The target is a putative aliphatic sulfonates-binding protein from Pseudomonadota.

Target sequence: MGGSADFGFWGSTTPALAAMLAGSPIVFTGFDVYSPRSTAIIVKKSSKINSVADLAGRKVAVNRSGLGEFLLIAALEKNHVDRSKVEFVYLNPPDAAPAFAQGRVDAWSMWSPAVDIARYANDAKDIFNEGRDLDFLIDYSSLVSRRKFTEENSELVRAVLDAYYVEGAWQSQHPEESERLVQREAKYPDQVRDYLASLKRVNQFHEPDDAAFMAQFQRAADWLAQRKIISAPIKVADYSVKV

Starting minibinder sequence: ARFVRPNKDDDGKIAFILLITLKGKNYRFPFYRDPDANFLYMHNVDADEPPDLDPDDRVLRPFFF

Co-folded model of the target and the binder:
Amino acid sequence: MGGSADFGFWGSTTPALAAMLAGSPIVFTGFDVYSPRSTAIIVKKSSKINSVADLAGRKVAVNRSGLGEFLLIAALEKNHVDRSKVEFVYLNPPDAAPAFAQGRVDAWSMWSPAVDIARYANDAKDIFNEGRDLDFLIDYSSLVSRRKFTEENSELVRAVLDAYYVEGAWQSQHPEESERLVQREAKYPDQVRDYLASLKRVNQFHEPDDAAFMAQFQRAADWLAQRKIISAPIKVADYSVKV
Amino acid sequence: ARFVRPNKDDDGKIAFILLITLKGKNYRFPFYRDPDANFLYMHNVDADEPPDLDPDDRVLRPFFF
């Protein structure tokens, strides 16, 4: 799992923040927001659950310490639902999919393509949608690399970022072809592929010199800290390097 | 720079490989998939070994996994 090569990854900002608070000498160098956002809380169309308020007394599948759980927490708070009345069922996505399909949980908080597959194959509907129903993003995609490596190899880190930006721009300009490439790996129905392509999703890249983005990221970090999802407040700008 | 499909020797844990040529030096960055999370690790940051890759395979999209 990358022991001697802690030089970077492209992934969720939340575990990176936790690692930084634990003393890991890593920094953010670039960020991506892929829009429209795909994470949603879904139920079967046949369900009596029609709103977040109806989740009281119900079982909701979430991935532990991940965006699915964070979205459920945010949805319950926004709708003033006591989260102690909702059963959080911690399942990784491969186990959550059959549990939802078989009715062993009442709702599922998940992102694409699994959430889209469930809408198509299990006749599911949204009761809360990250992009529609929240006014901030909880989690971001980012490039993280060791501070010393970044400082000593800034041209290489720049090249890595630029490579991602080229591919991200291509993906944004070619939604049909890009979804066919992902479908070959993830192996979901053509109808899901065609739906995802129709969204015309785009990547928006940000770097640490984008003050407006960094303020929004700081809001997300504060939200996580206030709920003890990360152990303490963290000033995200202090852990970010413009290369 | 080029994102390419991993060969079968990686036991299935590499999502894709990023190939970069910078100032005449070749770098090979395999990105490892965490099965329980939606992120990748970048592992080998300085590899001079030529890639053994099918030149007709197109890069997997690094933002879907």

All structures here are computer models, and every effect on binding is predicted from them rather than measured.

The first step substitutes Phe29Trp and Phe63Tyr in the binder, and the predicted effect is negative. Trp29 keeps the packing against target Leu156 and Val160, but Tyr63 loses the phenylalanine's contacts with target Trp10, Tyr164, Gln171 and Phe205, and the binder shifts. The added hydroxyl may be hard to accommodate among these largely aromatic residues. The starting design remains the parent.

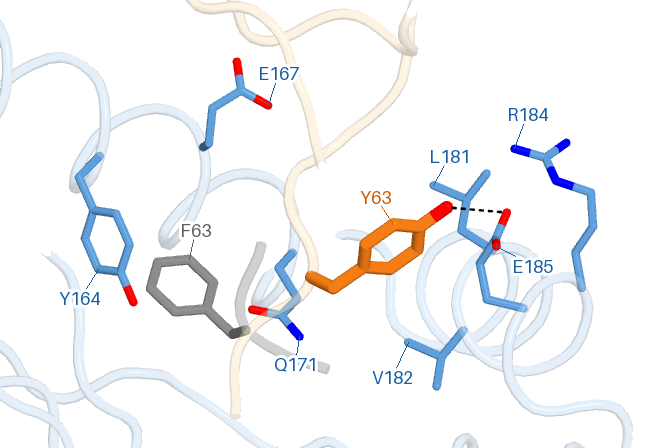
Phe63Tyr near target Tyr164, Glu167 and Gln171, with the old side chain gray, the new one orange and target residues blue. These views use one predicted model apiece and draw its polar contacts as dashes; the text counts only contacts that most of the models share.

Leu22Tyr with Phe64Gln also has a negative predicted effect, and the pair is dropped. In the parent, Leu22 rests against target Glu155 and Leu156, while Phe64 only grazes target Gln171. The variant cannot be placed reliably on the target, so its contacts offer no explanation.

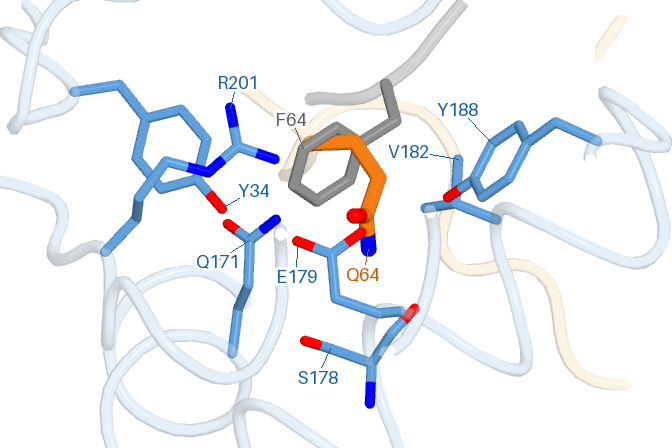
Phe64Gln near target Tyr34 and Gln171, with the variant laid onto the parent's pose.

For Asn44Leu and Phe65Arg, the predicted effect is positive. Asn44, on the binder's fourth strand, had no stable contact, whereas leucine packs against target Phe7. Terminal Phe65 only brushed target Trp10; arginine forms a salt bridge with target Asp139, lies against Leu67 and Trp111, and makes a backbone hydrogen bond to Arg37. Binder Asn38 also gains a backbone hydrogen bond with target Ser12. Either substitution could be responsible, and both enter the new parent.

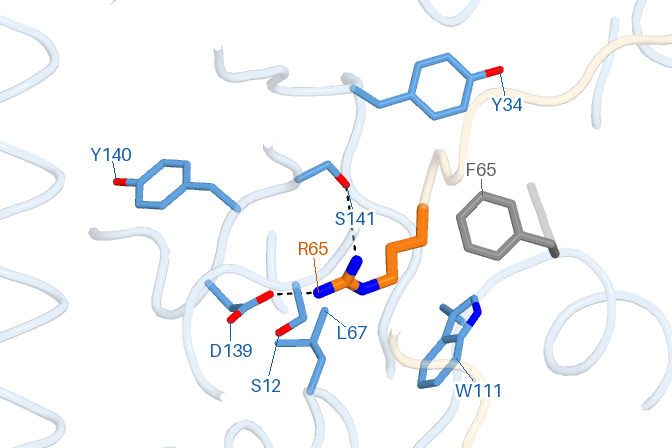
Phe65Arg near target Leu67, Trp111 and Asp139, with the old binder laid onto the new pose.

Combining Tyr27Leu with the reversion Arg65Phe gives a strongly negative predicted effect. Leu27 still meets target Leu156, but Phe65 keeps only the contact with target Trp111, giving up the salt bridge and hydrogen bond. This suggests that arginine suits the terminus, although the smaller side chain at 27 may share the cost. The parent is kept.

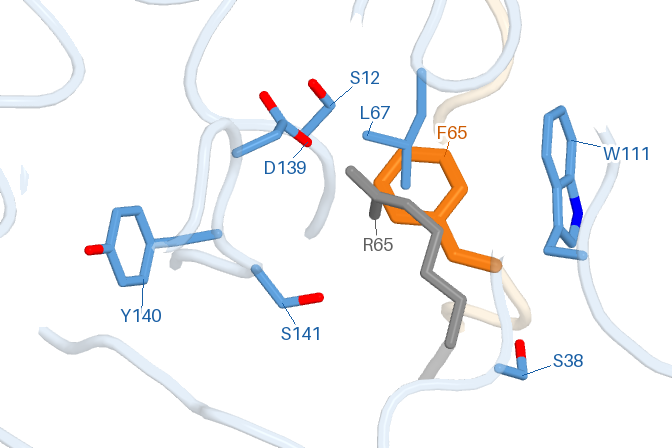
Arg65Phe near target Leu67, Trp111 and Asp139.

The next step pairs Tyr27Ile with Asn38Leu. Its predicted effect is again strongly negative, with no dependable binding pose, and it is discarded. Tyr27 had covered target Leu156, and loop residue Asn38 had hydrogen-bonded to target Ser12 and Asn63. Leucine has no polar side chain for such bonding, which may matter, as may removing the ring at 27.

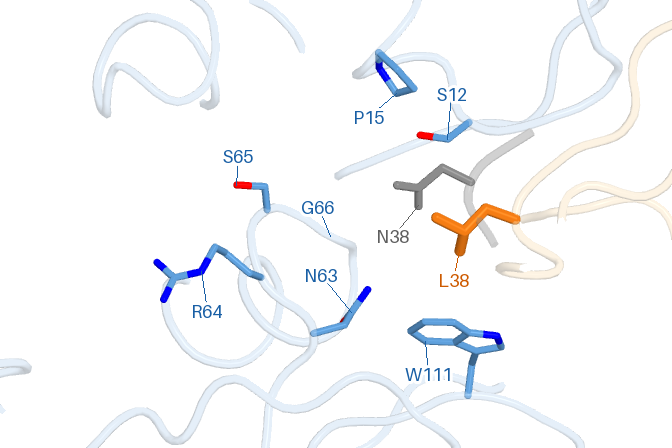
Asn38Leu near target Ser12 and Asn63.

With Arg58Met and Phe63Ser, the prediction is negative, leaving the parent in place. Arg58 had paired its charge with target Glu167 and packed along Trp170 and Leu181, while Phe63 lay against target Trp10 and Gly11. Neither replacement holds a contact, plausibly because methionine lacks the charge and serine the nonpolar surface. Backbone bonds from binder Asn38 and Leu40 to target Ser12 and Trp10 also disappear.

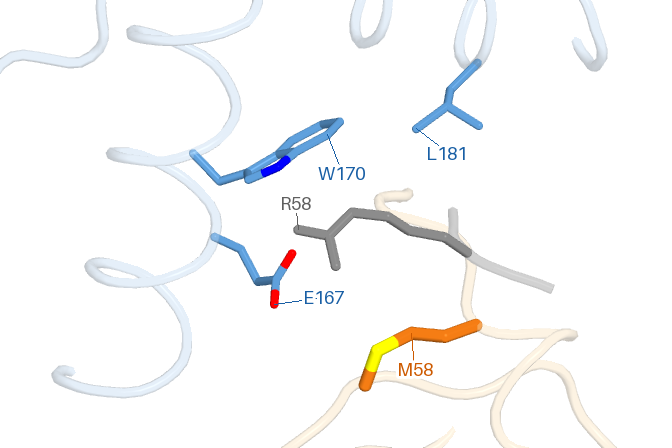
Arg58Met near target Glu167, Trp170 and Leu181.

Phe39Ala and Met42Leu, both on the fourth strand, together have a negative predicted effect and are rejected. Phe39 had covered target Phe9, Gly11 and Pro15, but alanine scarcely reaches Gly11. Met42 had bonded to the backbone of target Phe7 and Gly8 and packed against Leu143, whereas leucine makes only glancing contacts. Losing a ring and introducing a branch may each loosen the pairing between binder and target strands.

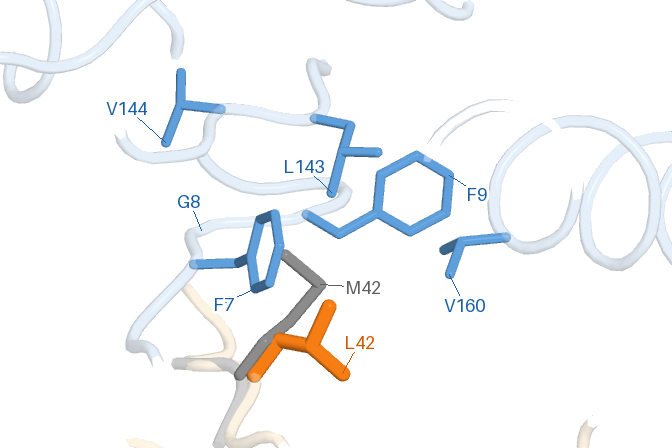
Met42Leu near target Phe7, Gly8 and Leu143.

A negative effect is likewise predicted for Arg5Tyr with Phe63Trp, so the parent stands. Tyr5 removes a like-charge approach to target Arg184, but also a salt bridge with Glu185. Trp63 has no lasting contact, and the fourth strand slips, with binder Leu40 bonding to target Phe9 instead of Trp10. Tyrosine, serine and tryptophan have each lost contact at 63, suggesting a specific fit for phenylalanine.

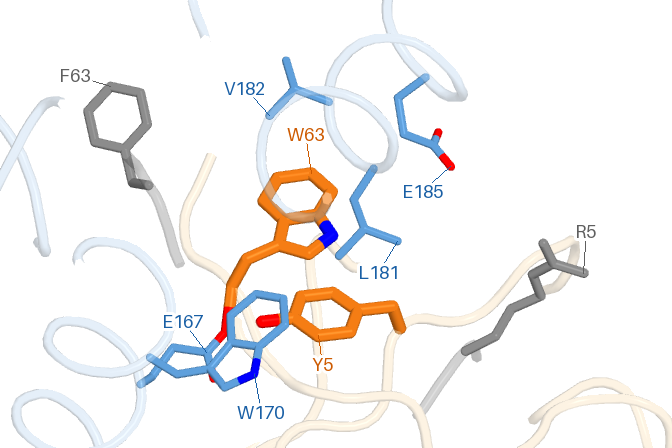
Phe63Trp and Arg5Tyr with target Glu167, Trp170 and Glu185, the old binder laid onto the new pose.

When Ile20Thr is joined with Pro62Val, the predicted effect is strongly negative, and neither is adopted. In the parent, Ile20 packs against target Ala159 and Val160, and Pro62 against target Tyr164 and Glu167. No reliable pose emerges for the variant. A smaller, polar threonine probably suits that hydrophobic helix face poorly, though losing proline's rigidity could also contribute.

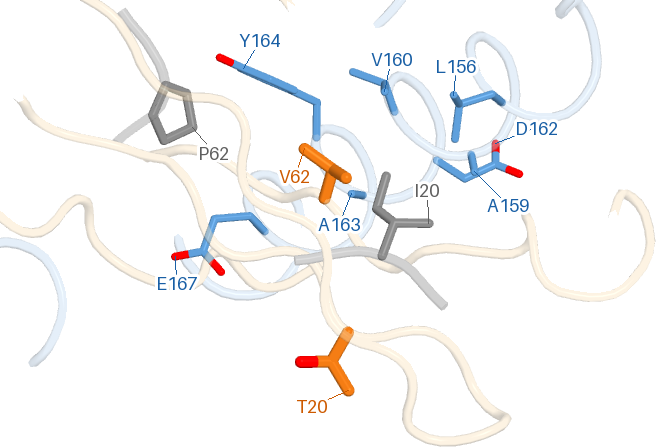
Pro62Val and Ile20Thr near target Ala159, Val160 and Tyr164, with the variant laid onto the parent's pose.

Leu22Phe and Tyr41Lys yield a large negative predicted effect and are set aside. Phe22 meets target Glu155 and Leu156 as leucine did, and Lys41, like tyrosine, only skims the target strand around Gly8. Elsewhere, binder Asn38 loses its bond to target Ser12, and binder Pro62 leaves target Tyr164. The contacts at the substituted positions do not explain so large a decline.

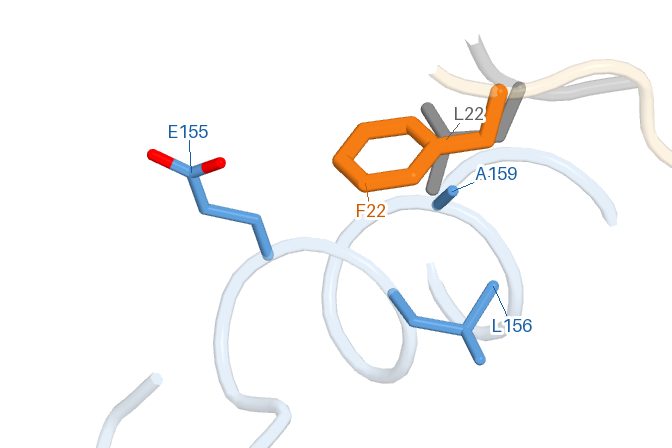
Leu22Phe near target Glu155, Leu156 and Ala159.

The step that introduces Pro30Asp and Leu60Asn has a positive predicted effect. Position 30 makes no stable target contact before or after. In the binder's C-terminal loop, Leu60 had packed against target Glu167, Gln171, Ser178 and Leu181. Asn60 instead sits against target Leu181, Val182 and Glu185, hydrogen-bonding to Glu185 and the Val182 backbone. Its amide plausibly suits this partly polar surface, but an indirect contribution from Asp30 is possible. This variant becomes the parent.

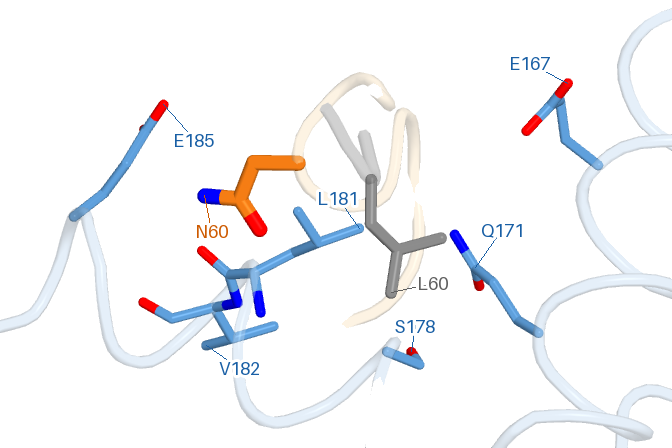
Leu60Asn near target Leu181, Val182 and Glu185.

Phe29Trp returns alongside Tyr41Met, with a strongly negative predicted effect that leaves the parent unchanged. Trp29 keeps target Phe7 and Val160 but loses Leu156, while position 41 remains marginal. Binder Leu18 and Ile20 also lose contacts with target Ala163 and Leu156, respectively. The larger ring may disturb packing against this helix, although neither test of Trp29 isolates it.

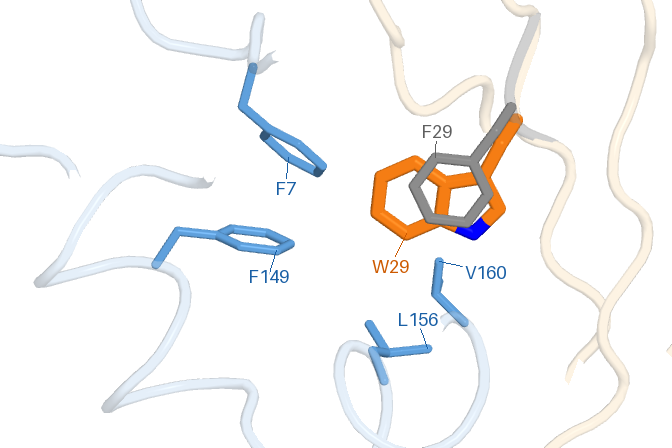
Phe29Trp near target Phe7, Leu156 and Val160.

For Ala37Glu with Pro62Phe, the predicted effect is essentially neutral. Glu37 brushes target Pro15, where alanine had no steady partner. Phe62 gives up proline's packing and backbone bond with target Tyr164, keeps Glu167, and reaches Trp170, Gln171 and Ser178. Gains and losses appear to balance, and the parent is retained.

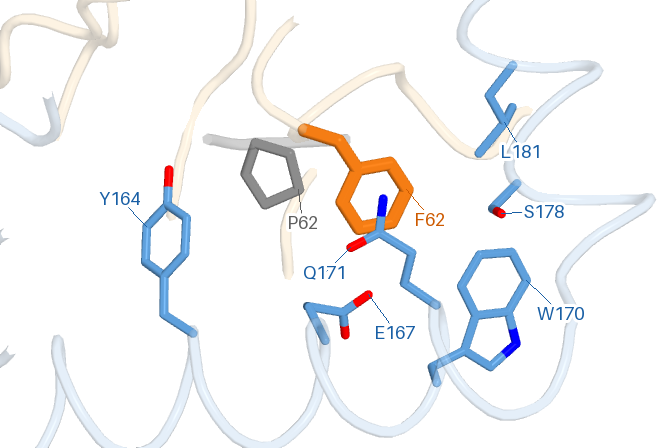
Pro62Phe near target Tyr164, Glu167 and Trp170.

Substituting Phe39Trp and Leu44Met is negative in the prediction, and the pair goes no further. Met44 meets target Phe149 just as leucine does. Trp39 retains target Phe9 and Pro15 but loses Gly11 and Ser12, and neighbouring binder Asn38 loses its backbone bond. Together with the alanine variant, this hints that phenylalanine's size suits position 39.

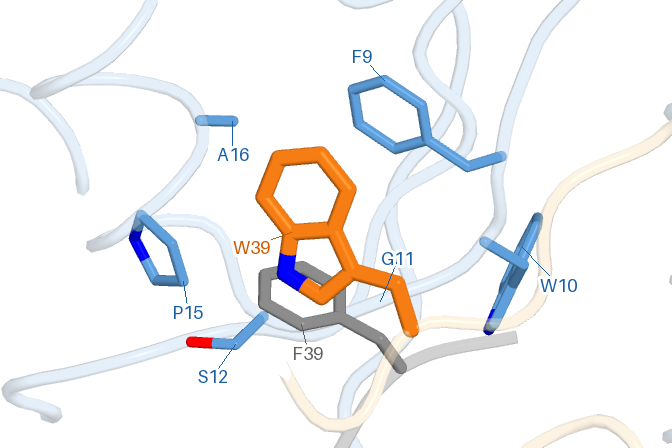
Phe39Trp near target Phe9, Gly11, Ser12 and Pro15.

Ala37Glu is then combined with Arg61Ile, and the predicted effect is positive. Glu37 only grazes target Trp111. Arg61 had a salt bridge with target Glu179 and a hydrogen bond to Tyr34, but lay near the like-charged Arg201. Ile61 instead packs against target Tyr164 and Glu167 and makes a backbone hydrogen bond to Gln171, while binder Phe63 gains target Tyr34 and Gln171. Relieved repulsion and better loop packing may explain the gain, though Glu37 is never tested alone. Both substitutions are kept.

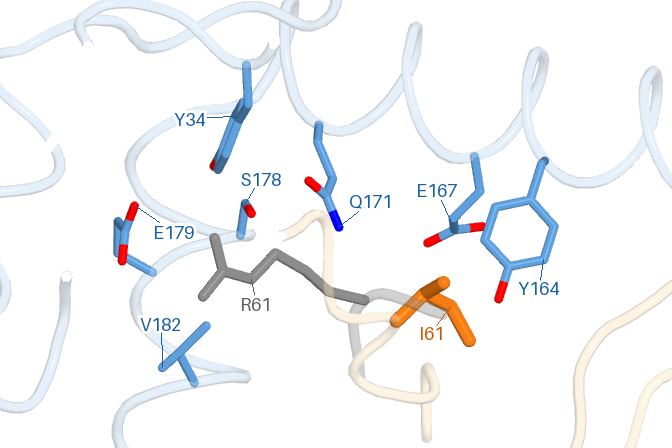
Arg61Ile near target Tyr34, Tyr164, Glu167 and Gln171.

This is the best design overall, carrying Pro30Asp, Ala37Glu, Asn44Leu, Leu60Asn, Arg61Ile and Phe65Arg. Its modelled interface is confident, and its predicted binding is far better than that of the start.

Final sequence: ARFVRPNKDDDGKIAFILLITLKGKNYRFDFYRDPDENFLYMHLVDADEPPDLDPDDRVNIPFFR

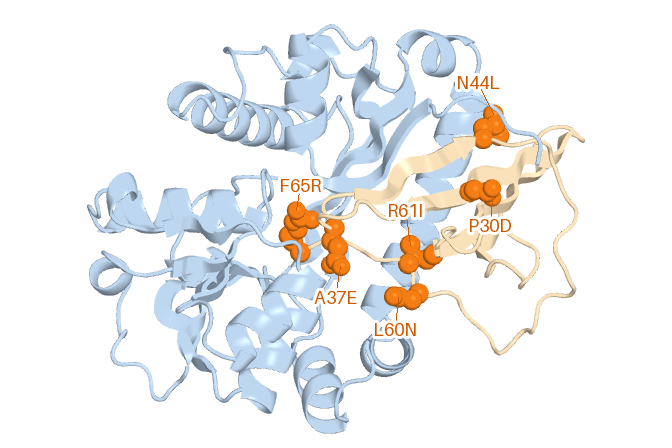
The final complex, with the target pale blue, the binder pale orange and side chains that differ from the start as orange spheres.

Against this target, the predictions favor hydrophobic cover of the helix face from Leu156 to Tyr164, supplied by binder Phe3, Leu18, Ile20, Leu22, Tyr27, Phe29 and Phe31. They also favor backbone pairing of binder Asn38, Leu40 and Met42 with target Ser12, Trp10 and Gly8, flanked by nonpolar packing from binder Phe39 and Leu44.

In the binder's C-terminal loop, the favored side chains are arginine at 58 for target Glu167, an amide at 60 for target Glu185, isoleucine at 61 against target Tyr164, and phenylalanine at 63 among the target's aromatic rings. Arginine is also favored at 65, although the final model shows backbone bonds to target Ser38 and Arg201 and packing against Leu67 instead of the earlier salt bridge.

Because substitutions come in pairs, individual preferences remain inferences. With that limit, the predictions favor avoiding larger rings at binder positions 22, 29 and 39, aliphatic replacements at 27, threonine at 20, replacement of Tyr41 or Phe63, and changes that disturb the strand pairing.